# Reading a nanobody interface with a PqqD family protein

The starting design is a 124-residue nanobody with no reliably modelled position on its target, a PqqD family protein from an Oscillospiraceae bacterium. Every structure and every verdict on binding here is computed, not measured.

Target sequence: MKLKYEFTVREIMGEYALVPMGESALRLNGMIITNAVGALLCEKLREEAETDELVQAVLDEFEIDEETAKHDVGEFISYLRSAQLLTE

Starting nanobody: QVQLVESGGGLVQPGGSLRLSCAASGFTFSSYTMAWFRQAPGKEREGVSWLEGGNDAETYVDSVKDRFTISRHNANNTVYLQMNMLKPEDTAIYYCAAIHSPPGGRNKVAVIYWGQGTQVTVSS

The predicted pose of the binder on its target:
Amino acid sequence: MKLKYEFTVREIMGEYALVPMGESALRLNGMIITNAVGALLCEKLREEAETDELVQAVLDEFEIDEETAKHDVGEFISYLRSAQLLTE
Amino acid sequence: QVQLVESGGGLVQPGGSLRLSCAASGFTFSSYTMAWFRQAPGKEREGVSWLEGGNDAETYVDSVKDRFTISRHNANNTVYLQMNMLKPEDTAIYYCAAIHSPPGGRNKVAVIYWGQGTQVTVSS
């Protein structure tokens, strides 16, 4: 799975805005607002990635347990899928 | 498809009033947080006011508090911004926004959809 759109990332005081760029700005008149974990996942999803890779990326970067990482990644992917932001 | 169309902008003198409208379609209007943002020349887009989905809680930035009033009319899928006592520093393009967040809120993620914007100019 990967993100449907290309974006640039802006960070302000621990929040992250993913702003569509190029032709993606014509197709998505909006943006994604997320936290540091979500920004990491979106960076990984610029290219094809699987759920296990995403969970491992979170475990490598953040101090959270594996069960929490699996849950949070799963919820994030489910949201992106429901918002039609993923290509699978 | 989420679509937002703003109207009601224009040129007004300081101290004047304008009422902006935002016609919305393509989503369950009452469940989204509806917001107004503005972008002054050479500046980044900033929040002005928002009306939370579900409970209709109103929030305003300090610079517009007591001058601006946000409201929604669910039967017409329309959000309004009543702007009173307008100042030159209120000059900007005003954008309607629809904000969707997942239930539960543990992972902070939201998608913001924009309208095309409507120009408000406050000048003597």

Numbering runs sequentially along each chain, without an antibody scheme. Each mutant is built from, and compared with, the best design so far, called the parent sequence.

## N107E + Y113V

Nanobody Asn107 and Tyr113 lie in CDR3, the third binding loop, and have no assignable contacts yet. Predicted affinity decreases. The mutant's placement is also uncertain, so contacts cannot explain the result.

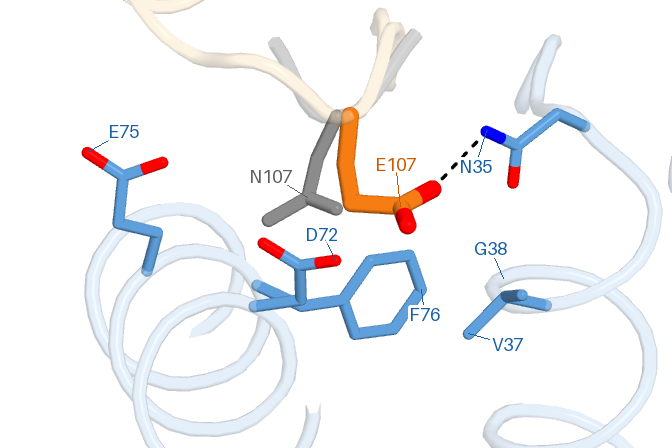
N107E near target Asn35, Asp72 and Glu75, with the old side chain gray, the new one orange and target residues blue. These views use one predicted model apiece and draw its polar contacts as dashes; a bond that most other predictions lack is treated as absent in the text.

## P102A

Alanine replaces CDR3 Pro102, whose partners are likewise unknown. This mutant outperforms the start in silico and becomes the parent sequence. The nanobody now takes a defined position, with Ala102 against target Tyr79. Removing proline's backbone constraint may let the loop fit.

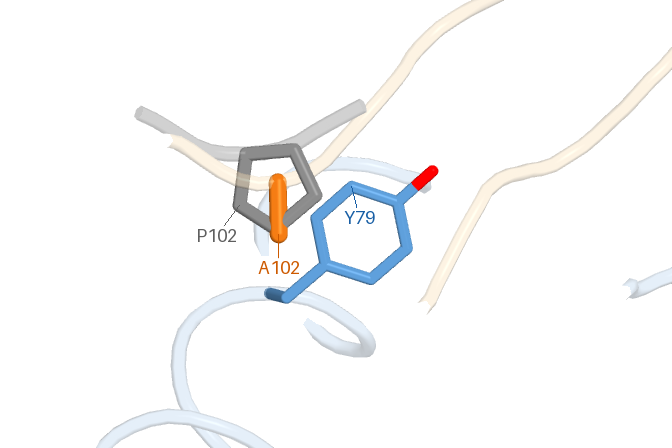
P102A beside target Tyr79.

## S101A + Y113A

In CDR3, Ser101 grazes target Tyr79, while Tyr113 rests on target Leu28. With alanine at both, predicted affinity falls sharply. No dependable binding mode remains. Losing the aromatic ring's packing is a plausible cause, though neither mutation is isolated.

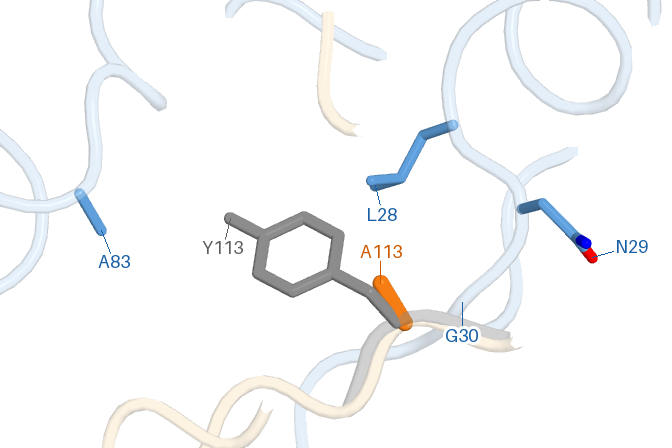
Y113A near target Leu28, Asn29 and Gly30.

## H100Y + Y113W

CDR3 His100 lies against target Tyr79 and hydrogen-bonds to it through its own backbone; Tyr113 covers target Leu28. Enlarging both rings gives a mutant that underperforms in silico. Its placement is unresolved, perhaps because one of the larger rings fits poorly.

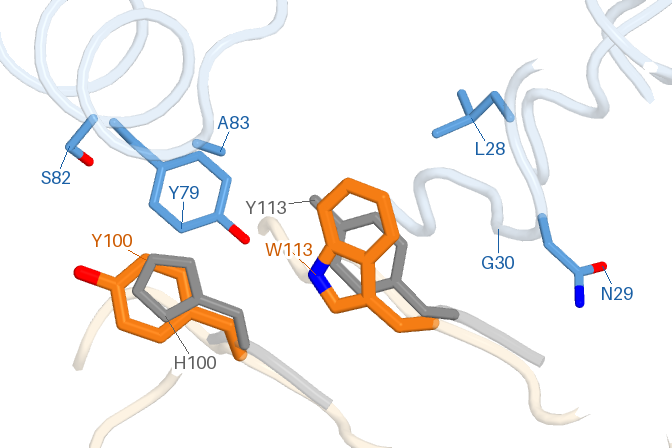
H100Y and Y113W near target Leu28, Tyr79 and Ser82.

## H100L + Y113S

The same positions, touching target Tyr79 and Leu28, now receive leucine and serine. Predicted affinity decreases greatly, and the complex becomes ill-defined. Flat rings may be needed at one or both sites.

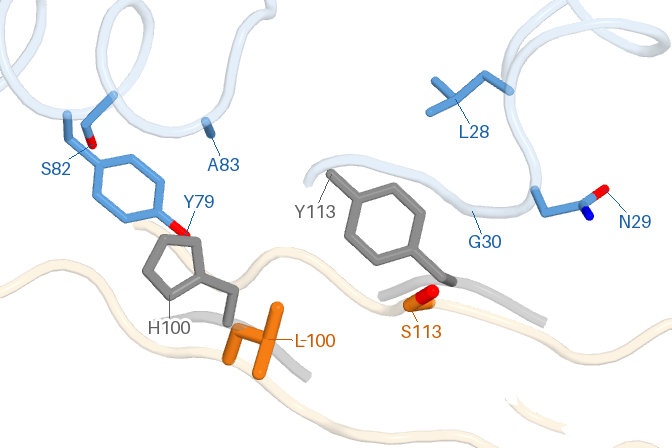
H100L and Y113S near target Leu28, Tyr79 and Ala83.

## S101M + I112T

Ser101 only brushes target Tyr79, whereas CDR3 Ile112 pairs its backbone with target Met31 and leans on target Ile33. The mutant underperforms by a wide margin in silico, with no clear placement. Threonine may be too polar for this hydrophobic strand, or methionine too bulky at 101.

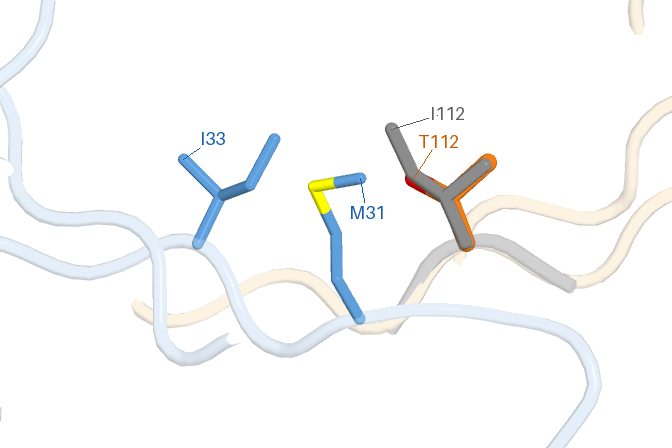
I112T beside target Met31 and Ile33.

## E52R + H100Y

Glu52, in CDR2, has no consistent partner, and His100 engages target Tyr79. Predicted affinity rises, and both mutations are carried forward.

Tyr100 keeps histidine's contacts, reaches target Ser82 and Ala83, and hydrogen-bonds to Ser82, although nanobody Val111 stops packing against Tyr79. Arg52 finds no lasting partner. Tyrosine's longer, hydroxyl-tipped side chain probably suits this helix, but an indirect contribution from Arg52 remains possible. The earlier loss with H100Y may therefore reflect Y113W.

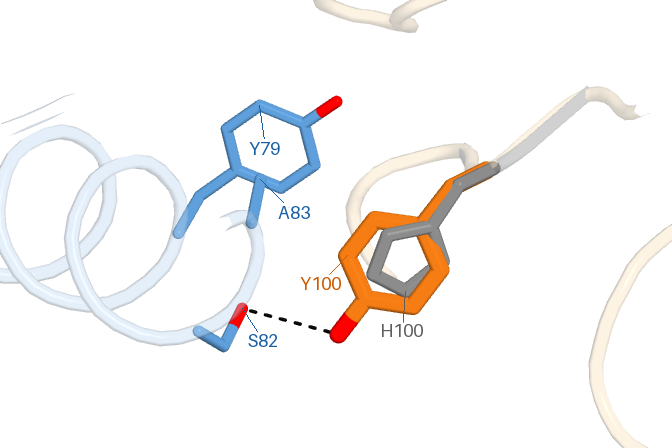
H100Y beside target Tyr79, Ser82 and Ala83.

## Y100S + I112L

Tyr100 spans target Tyr79, Ser82 and Ala83, and Ile112 bonds backbone to backbone with target Met31. Substituting serine and leucine makes predicted affinity fall steeply. The nanobody no longer settles reliably. Serine is probably too short to cover the helix, and leucine may favor an extended strand less than isoleucine does.

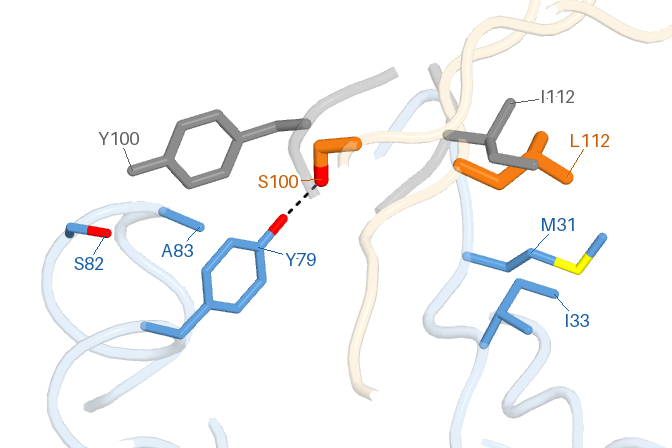
Y100S and I112L near target Met31, Ile33 and Tyr79.

## Y100R + I112Q

Arginine replaces the tyrosine on the target helix, and glutamine the isoleucine beside target Met31. The result is a large decrease in predicted affinity, with no trustworthy arrangement to inspect. Flexible polar side chains may be poor matches for these largely hydrophobic surfaces.

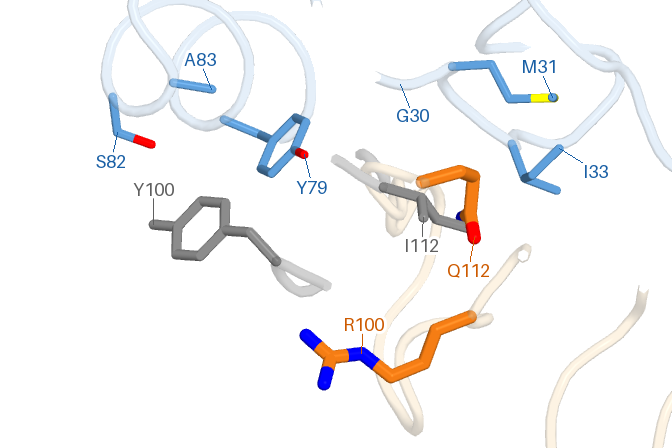
Y100R and I112Q near target Met31, Tyr79 and Ser82.

## A102V + V111I

Ala102 touches target Tyr79, while CDR3 Val111 contacts target Ile32 and hydrogen-bonds through its backbone to Tyr79. The bulkier pair underperforms the parent sequence in silico. Those contacts survive, Ile111 reaches target Leu85, and nanobody Ile112 gains packing against target Met31, so the contacts do not explain the loss.

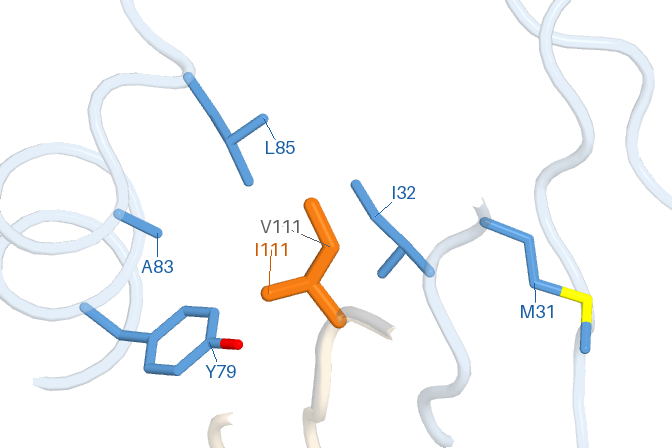
V111I near target Ile32, Tyr79 and Leu85.

## E58A

CDR2 Glu58 makes no persistent contact with the target. Predicted affinity is essentially unchanged with alanine, and the parent sequence stays. Ala58 also lacks a partner, which probably explains the indifference. Elsewhere, nanobody Asn107 gains a hydrogen bond to target Glu75 and nanobody Lys108 meets target Asn35, without evident benefit.

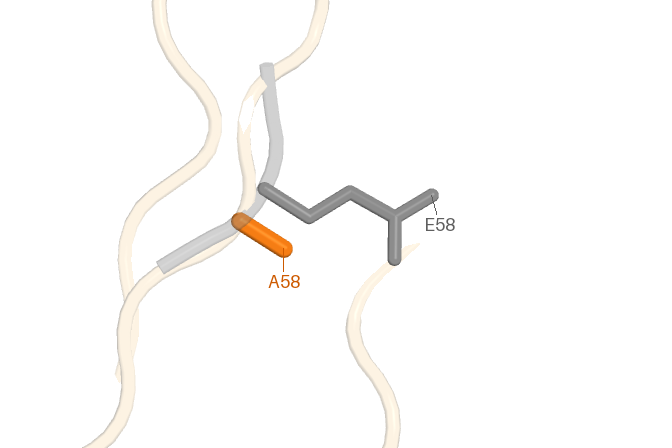
E58A, with no target residue close enough to draw.

## S101A + K108P

Ser101 skims target Tyr79, and the backbone of CDR3 Lys108 hydrogen-bonds to target Thr34 and Asn35. Predicted affinity increases, making this mutant the parent sequence.

Ala101 remains a marginal contact. Pro108 keeps the Thr34 bond and trades the Asn35 bond for packing. Nearby, nanobody Arg106 gives up its backbone bond to Asn35 and touches target Thr68. Nanobody Asn107 engages Asn35 while losing its packing and its bond to the backbone at target Asp72. Proline may brace the loop in a useful shape, although S101A could contribute.

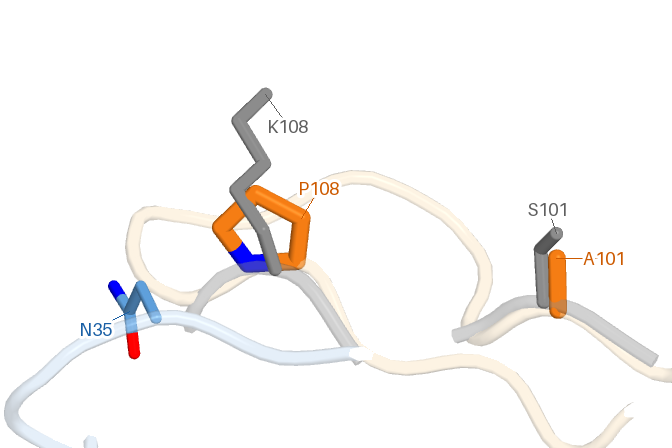
K108P and S101A, with target Asn35.

## N107Q

Asn107 now hydrogen-bonds to target Asn35 and Asp72 and nestles against target Asn35 and Val37. When it is lengthened to glutamine, predicted affinity falls. The hydrogen bonds persist, but packing shifts from Asn35 to Asp72, and nanobody Arg106 leaves target Thr68 for a backbone bond to target Glu75. The extra methylene may displace the loop.

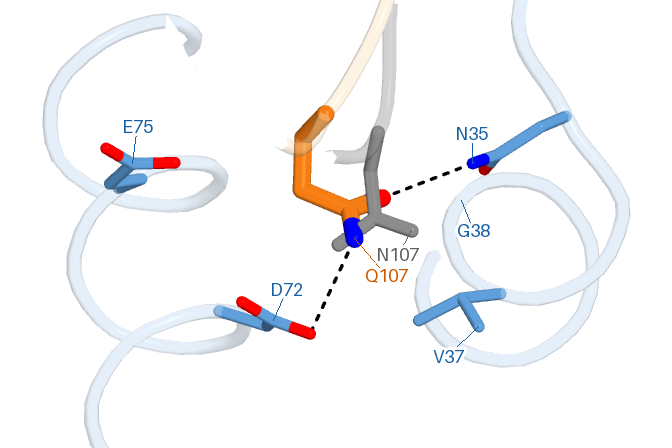
N107Q among target Asn35, Val37 and Asp72.

## P108A

Pro108 sits against target Asn35, its backbone bonded to target Thr34. The alanine mutant underperforms severely in silico and loses its defined position. Alanine could offer the same backbone carbonyl, so the ring's rigidity or packing is probably what matters.

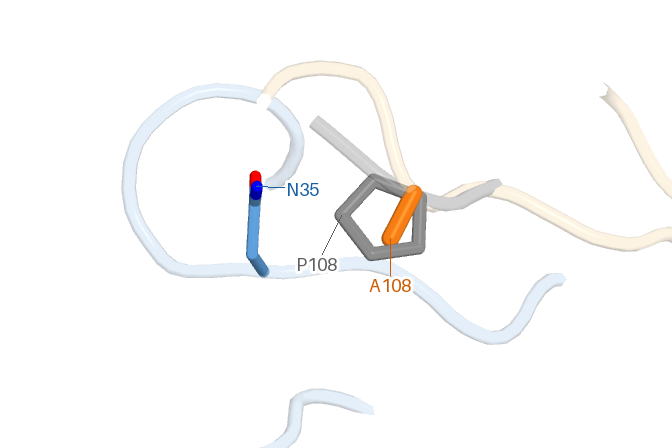
P108A beside target Asn35.

## N107G

Glycine removes the side chain with which Asn107 meets target Asn35, Val37 and Asp72. Predicted affinity decreases sharply, and the interface becomes uncertain. Lost hydrogen bonds and added flexibility are likely causes. Together with N107Q, this suggests a preference for a short amide.

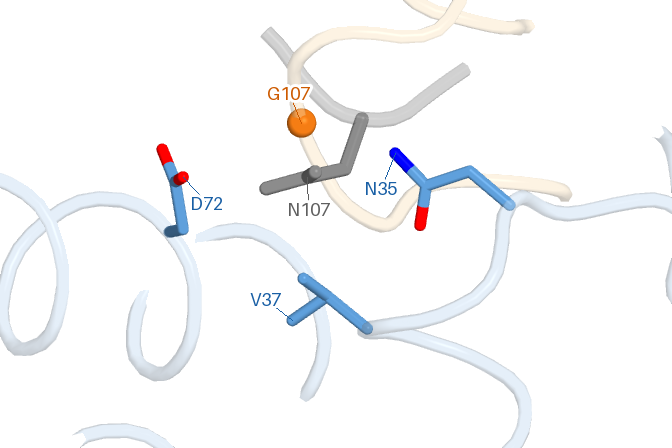
N107G near target Asn35, Val37 and Asp72.

## G53I + G105L

Neither Gly53 in CDR2 nor Gly105 in CDR3 touches the target consistently. With isoleucine and leucine, predicted affinity rises, and both are kept. Leu105 lies against target Glu75, Ile53 has no regular partner, and nanobody Pro108 loses its packing with target Asn35. Leucine may cover the nonpolar stem of the glutamate, though replacing either glycine could also stiffen a loop.

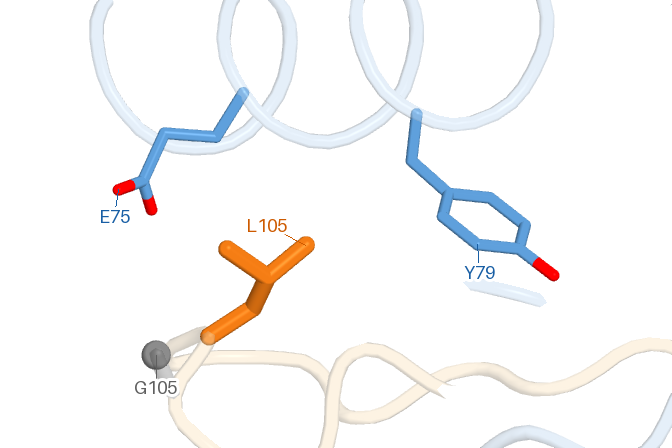
G105L near target Glu75 and Tyr79.

## The resulting design and the target's preferences

The best design carries E52R + G53I + H100Y + S101A + P102A + G105L + K108P. Its predicted affinity is far above the start's, with moderate confidence in the modelled interface.

Final nanobody: QVQLVESGGGLVQPGGSLRLSCAASGFTFSSYTMAWFRQAPGKEREGVSWLRIGNDAETYVDSVKDRFTISRHNANNTVYLQMNMLKPEDTAIYYCAAIYAAPGLRNPVAVIYWGQGTQVTVSS

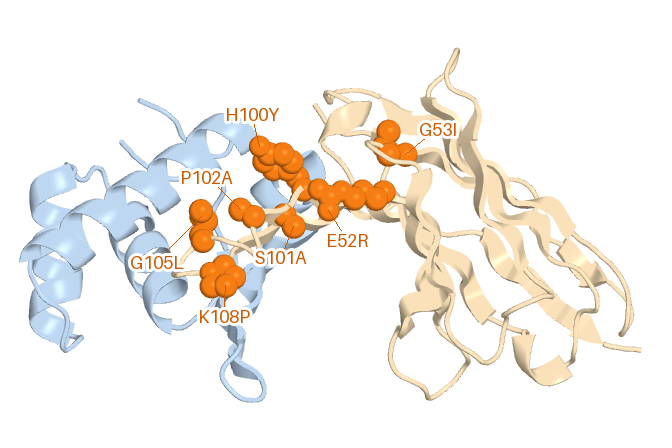
The final complex, with the target pale blue, the nanobody pale orange and side chains that differ from the start as orange spheres.

The predictions favor a CDR3 that runs alongside the target's strand. Nanobody Ala110, Ile112 and framework Trp114 pair their backbones with target Ile33, Met31 and Asn29, respectively. Hydrophobic side chains accompany this pairing: Val109 on target Phe76 and Tyr79, Val111 on target Ile32, and Tyr113 on target Leu28.

Toward the target's helices, they favor tyrosine at nanobody position 100, a small alanine at 102, asparagine's short amide at 107 and a rigid proline at 108. Nanobody Arg106 forms a salt bridge with target Asp72, and leucine at 105 appears useful. Support for Tyr100 and Leu105 comes only from paired mutations.

The predictions argue against lengthening or removing the side chain at 107, swapping Pro108 for alanine, or enlarging 102 and 111 together. Nanobody Ile112 and Tyr113 are best preserved: every mutant altering either underperforms in silico, although each also carries a second mutation.